User: The target is a bacterial protein of the putative transcriptional regulator superfamily.

Target sequence: MHALPLPPERCPLARTAAILCDRWTPLILRDLARGLDRFSQLERSVRGISPKTLSTRLKQLEAAGLIRRIESDGSHRRYGLTPRGEALIPLIRAMRDYGRTWLTH

Starting nanobody, numbered sequentially along the chain: EVQLVESGGGVVQPGRSLRLSCAASGFELEDFFMHWVRQAPGKGLEWIGNIIFGEPPKYNPSLKSLVTISRDDSTNTLYLQMNSLRAEDTAIYYCARLVGAGYPAPNNYWGKGTLVTVSS

Expert: All structures and binding outcomes here are computed predictions, not measurements.

User: The first swap is I52S in the binder's CDR2, where Ile52 rests against target Arg34. Tell me if it compromises binding.

Expert: It doesn't; predicted binding strengthens, and I52S enters the working design. Ser52 forms a hydrogen bond to the backbone of target Arg34. A small hydroxyl side chain probably suits this polar backbone better than isoleucine, whose side chain cannot make such a bond.

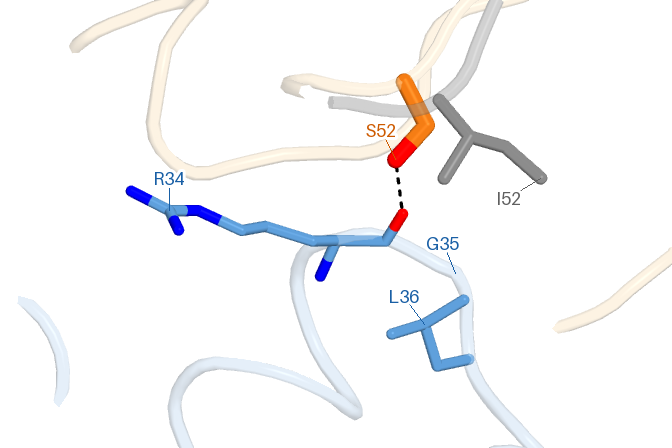
I52S, with the old side chain in gray, the new one in orange, and target Arg34, Gly35 and Leu36 in blue. Only one of the repeated predictions is pictured each time, with dashes for its possible hydrogen bonds; only those that persist from model to model count as bonds in the text.

User: In CDR3, Asn107 hydrogen-bonds to target Glu86 and the Leu81 backbone, and lies against Pro83 and Glu86. Would N107S be a step backward?

Expert: Yes, predicted binding worsens sharply, so Asn107 stays. The variant has no reliably modeled complex. Serine is polar too, but is probably too short to bridge the two partners that the amide reaches.

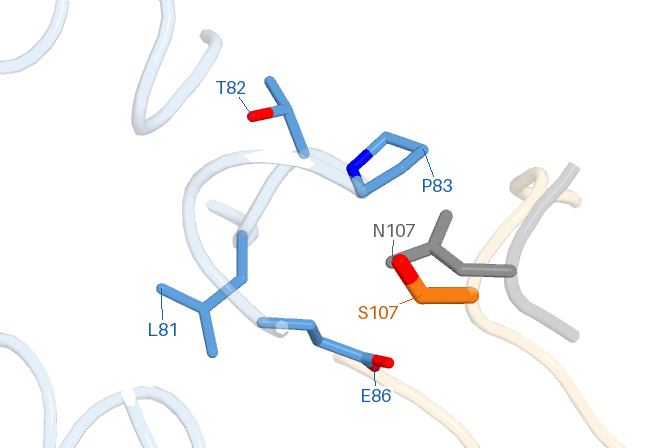
N107S beside target Leu81, Thr82, Pro83 and Glu86.

User: The backbone of Pro104, also in CDR3, hydrogen-bonds to target Arg68. With P104D, would the binder hold on more firmly?

Expert: No, it is expected to hold far less firmly, and Pro104 is kept. The variant's placement on the target is uncertain. Proline restricts the backbone, so replacing it may loosen the loop shape that presents this bond.

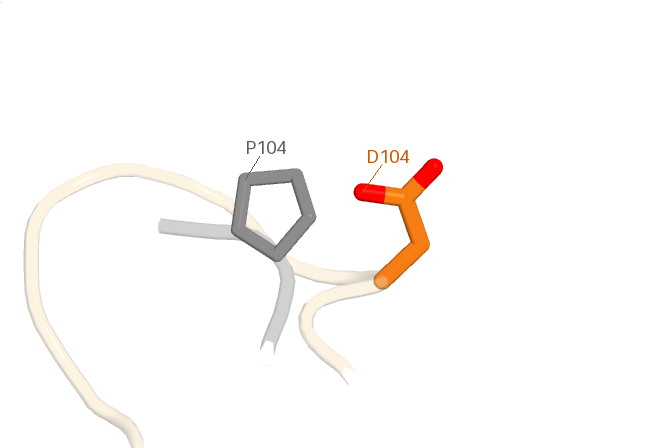
P104D, with the variant laid onto the earlier design's pose.

User: Glu30 in CDR1 forms salt bridges with target Arg93 and Arg96, and its backbone bonds to target Arg34. Claim: the E30Y variant and the working design bind about equally. True or false?

Expert: False; the variant is predicted to bind far worse and is set aside. No convincing binding arrangement emerges. Tyrosine removes a negative charge facing two arginines on a target helix, which is the likely cost.

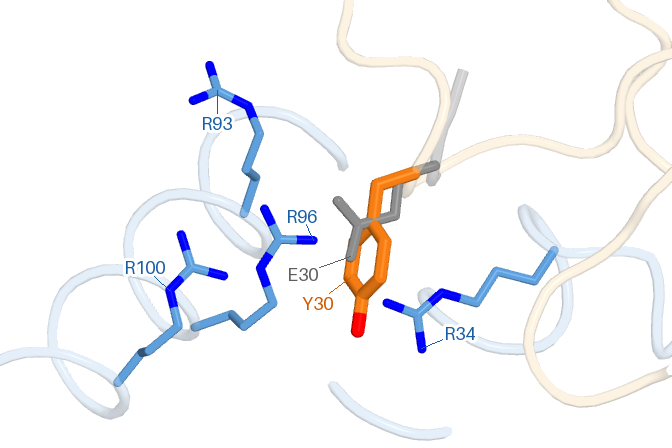
E30Y with target Arg34, Arg93, Arg96 and Arg100.

User: Tyr109 in CDR3 only grazes target Glu86. If Y109R were made, would you call the result a stronger or weaker binder?

Expert: Much weaker in the prediction, so Tyr109 remains. Arginine near a glutamate looks attractive, yet the complex cannot be modeled with confidence. The tyrosine's slight contact does not explain so large a loss.

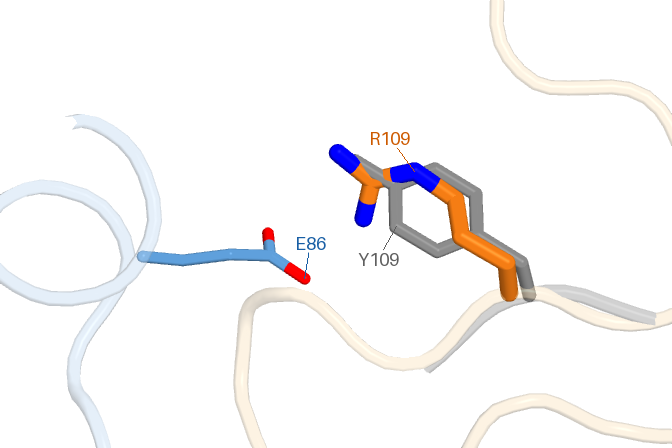
Y109R near target Glu86.

User: Phe32 in CDR1 sits against target Ala33, Glu86 and Ile89. Tell me if F32Y compromises binding.

Expert: Yes, predicted binding is severely compromised, and Phe32 stays. There is no dependable structure to read contacts from. Tyrosine adds only a hydroxyl, which suggests that this partly nonpolar patch lacks the room or a bonding partner for it.

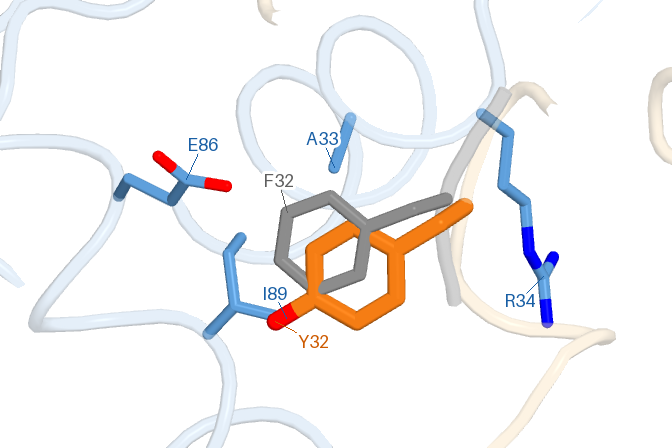
F32Y among target Ala33, Arg34, Glu86 and Ile89.

User: Glu55 in CDR2 makes only glancing contact with target Leu36. Would E55W be a step backward for this binder?

Expert: Yes, a long one by the predictions, so the swap is dropped. Tryptophan might in principle cover a leucine, but the variant finds no clear position on the target. Added bulk or lost negative charge could be responsible; the contacts don't settle it.

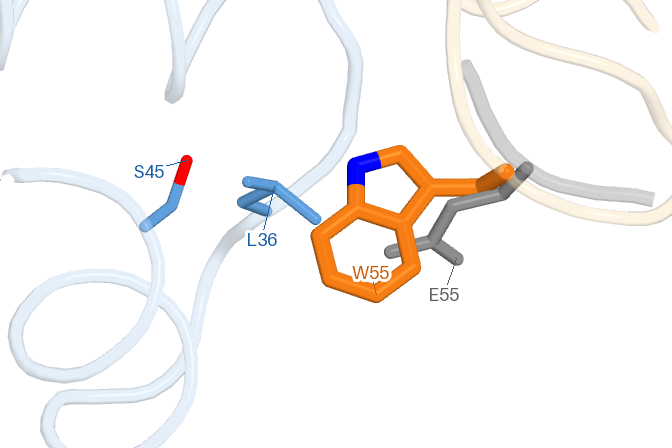
E55W with target Leu36 and Ser45.

User: Back to binder Pro104 and its backbone bond to target Arg68. Would P104L give a firmer hold?

Expert: No, the computed hold is far weaker, and proline again stays. How this variant would sit is unclear. With both a charged and a hydrophobic replacement faring badly, proline's constraint on the loop looks like the relevant property.

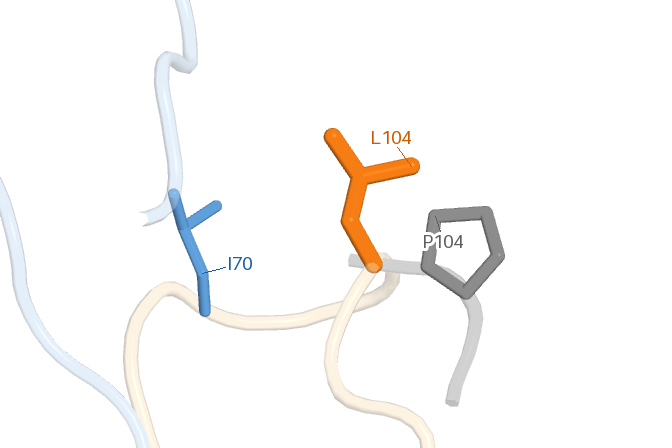
P104L near target Ile70.

User: Binder Phe33, in CDR1, shares a backbone-to-backbone hydrogen bond with target Ala33 and leans on target Arg34 and Gly35. Claim: F33Q leaves binding about the same. True or false?

Expert: False; the variant is predicted to bind better, and F33Q joins I52S in the working design. Gln33 keeps the same contacts, while binder Glu30 loses its backbone bond to target Arg34. The contacts therefore don't explain the gain, though a flexible polar side chain may suit the arginine's surroundings better than a ring.

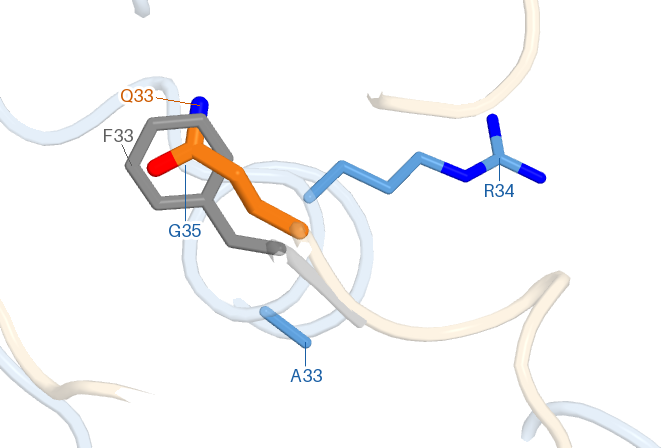
F33Q beside target Ala33, Arg34 and Gly35.

User: With Gln33 next door, binder Phe32 still touches target Ala33, Glu86 and Ile89. If F32Y were made now, would the binder be stronger or weaker?

Expert: Far weaker, as modeled, so Phe32 is retained. Tyr32 reaches target Glu86 and Ile89 but no longer Ala33. Binder Asp31 stops packing against target Ile89 and Arg93, and binder Asn107 loses its bond to the target's Leu81 backbone. Binder Glu30 regains its bond to target Arg34, and binder Glu55 meets target Leu36. The hydroxyl seems to shift the interface at a cost these gains cannot cover.

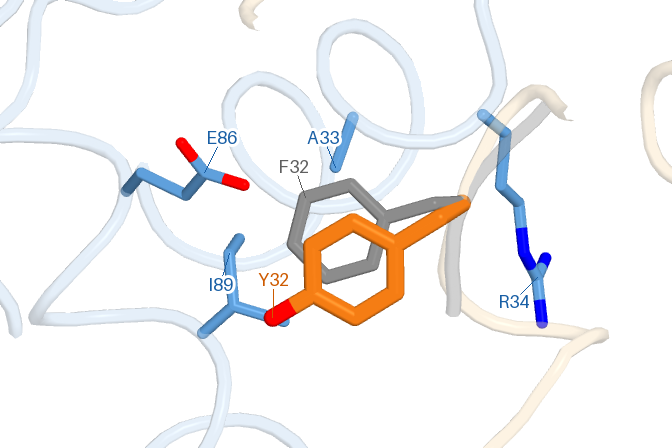
F32Y in the Gln33 design, with target Ala33, Arg34, Glu86 and Ile89.

User: F32I puts an aliphatic side chain in place of that ring against target Ala33, Glu86 and Ile89. Tell me if it compromises binding.

Expert: Yes, predicted binding falls steeply, and the swap is discarded. No trustworthy complex results. Hydrophobicity alone appears insufficient, as branched isoleucine lacks the ring's reach and flat face.

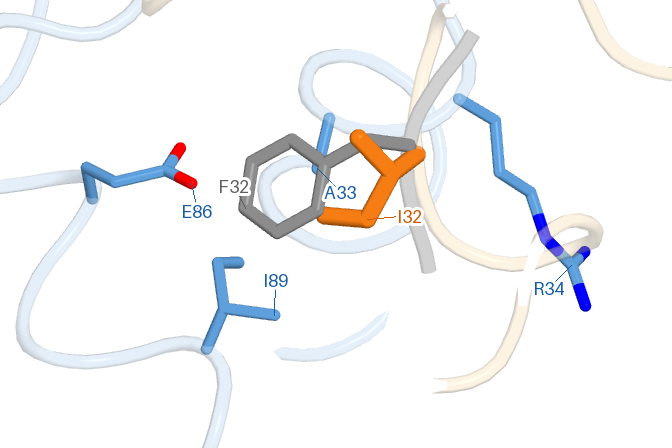
F32I among target Ala33, Arg34, Glu86 and Ile89.

User: Binder Asn107 still touches target Pro83 and bonds to Glu86 and the Leu81 backbone. Would the similarly sized leucine of N107L be a step backward?

Expert: Yes, modeled binding worsens greatly, so Asn107 stays. Leu107 lies against target Pro83 and Glu86 but makes neither hydrogen bond, the likely cause. Elsewhere, binder Glu30 trades its salt bridge with target Arg93 for ones with Arg34 and Arg100, plus a backbone bond to Arg34. Binder Asp31 also loses its packing against target Ile89 and Arg93.

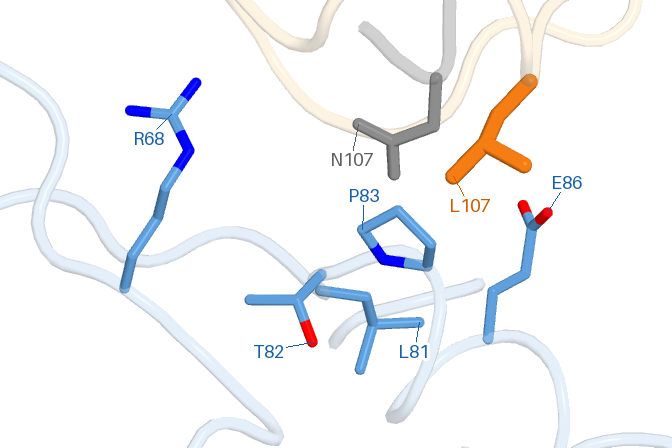
N107L with target Arg68, Leu81, Pro83 and Glu86.

User: Suppose F32V replaced the binder's ring against target Ala33, Glu86 and Ile89. Would the binder hold on more firmly?

Expert: No, far less firmly by prediction, and the working design is unchanged. The variant cannot be placed with any certainty. Valine is smaller still than isoleucine and probably leaves much of the ring's space empty.

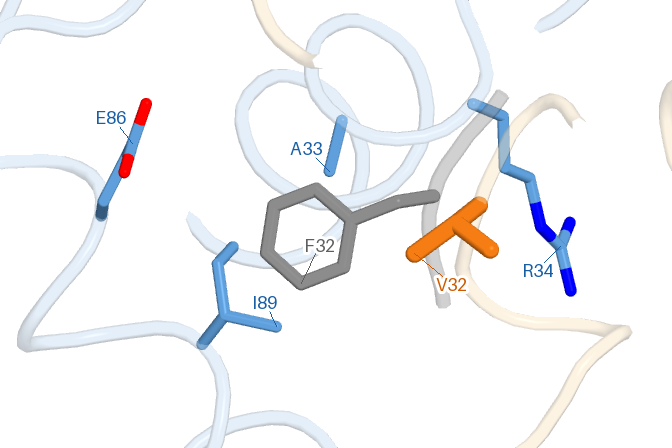
F32V among target Ala33, Arg34, Glu86 and Ile89.

User: Binder Tyr109 still just brushes target Glu86. Claim: with Gln33 present, the Y109R variant and the working design bind about equally. True or false?

Expert: False; it is again predicted to bind far worse, and Tyr109 is kept. Arg109 makes no lasting contact with the target, although binder Glu30 gains a salt bridge with target Arg100 and binder Val99 meets target Leu81. These changes don't account for the loss. Tyrosine may support the shape of CDR3, or extra positive charge may be unwelcome at this arginine-rich site.

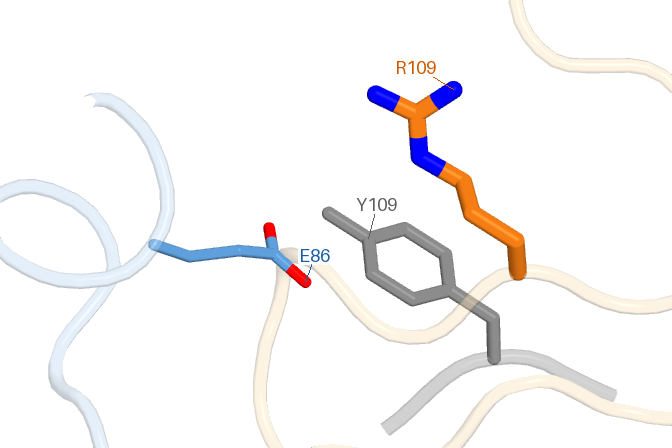
Y109R in the Gln33 design, near target Glu86.

User: N107M replaces the binder amide that touches target Pro83 and bonds to Leu81 and Glu86. Would you call the result stronger or weaker?

Expert: Much weaker in predicted binding, so it isn't carried forward. Met107 touches only target Pro83, while binder Glu30 recovers its backbone bond to target Arg34. Taken together, serine, leucine and methionine suggest that this position needs both asparagine's reach and its hydrogen bonding.

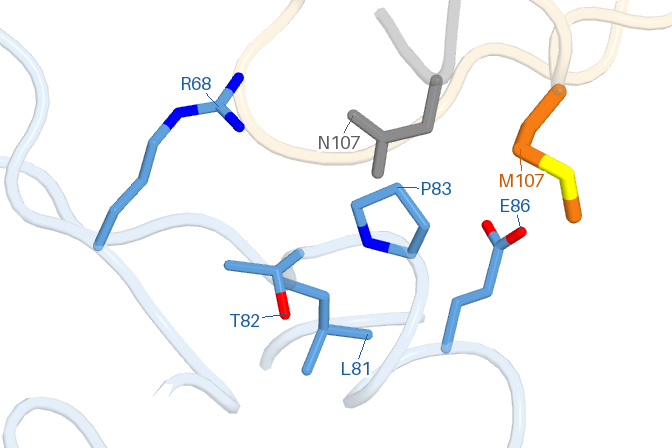
N107M with target Arg68, Leu81, Pro83 and Glu86.

User: Asp31 in CDR1 nestles against target Ile89 and Arg93 and forms a salt bridge with the latter. Tell me if D31I compromises binding.

Expert: Yes, computed binding suffers heavily, and Asp31 stays. The variant has no well-defined bound position. Isoleucine could offer nonpolar contact to target Ile89, but that probably cannot replace the charge pairing with Arg93.

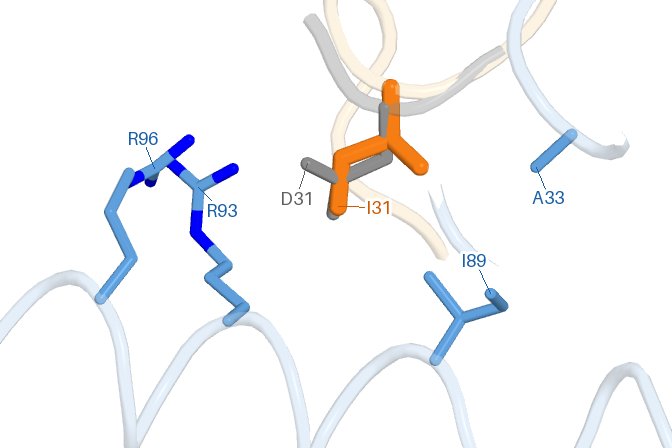
D31I laid onto the earlier design's pose, with target Ala33, Ile89, Arg93 and Arg96.

User: Phe53 in CDR2 lies against target Arg34. Would F53E be a step backward?

Expert: No, a predicted step forward, and F53E enters the working design. Glu53 keeps the contact with target Arg34, and binder Ser52 now packs against that residue too. Negative charge plausibly complements the arginine, although no salt bridge appears between them.

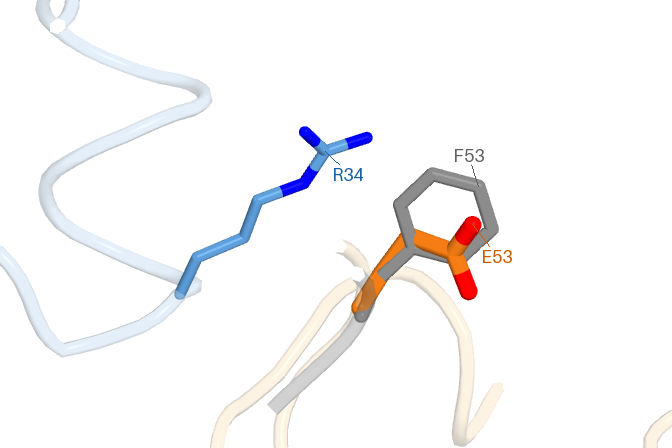
F53E beside target Arg34.

User: Which design comes out best overall?

Expert: The one carrying I52S, F33Q and F53E, which is predicted to bind far better than the start and has a confidently modeled interface.

Its sequence is: EVQLVESGGGVVQPGRSLRLSCAASGFELEDFQMHWVRQAPGKGLEWIGNISEGEPPKYNPSLKSLVTISRDDSTNTLYLQMNSLRAEDTAIYYCARLVGAGYPAPNNYWGKGTLVTVSS

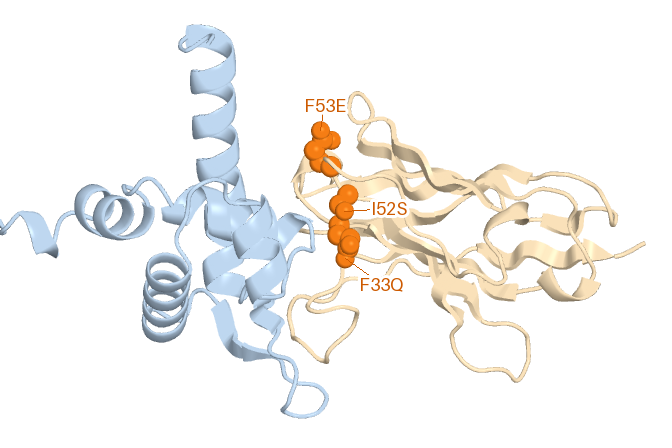
The whole final complex, with the target in pale blue, the binder in pale orange and the side chains that differ from the start as orange spheres.

User: What does this target want from a binder?

Expert: Around target Arg34, the predictions favor polar binder residues over the original hydrophobic ones: Gln33, a small Ser52 that bonds to the backbone, and an acidic Glu53. They also favor acids at binder positions 30 and 31, facing target Arg96 and Arg93, and phenylalanine at 32 against target Ala33, Glu86 and Ile89.

In CDR3 they favor Asn107 for its two hydrogen bonds, along with Pro104 and Tyr109, possibly for loop shape. Binder Arg97 pairs with target Glu86, and binder Glu28, Val99, Tyr103 and Pro106 add packing, though no step tests these.

The predictions argue against trading the binder's acids at 30, 31 or 55 for bulky uncharged residues, putting arginine at 109, or replacing Pro104. At Phe32 and Asn107, they disfavor even conservative swaps.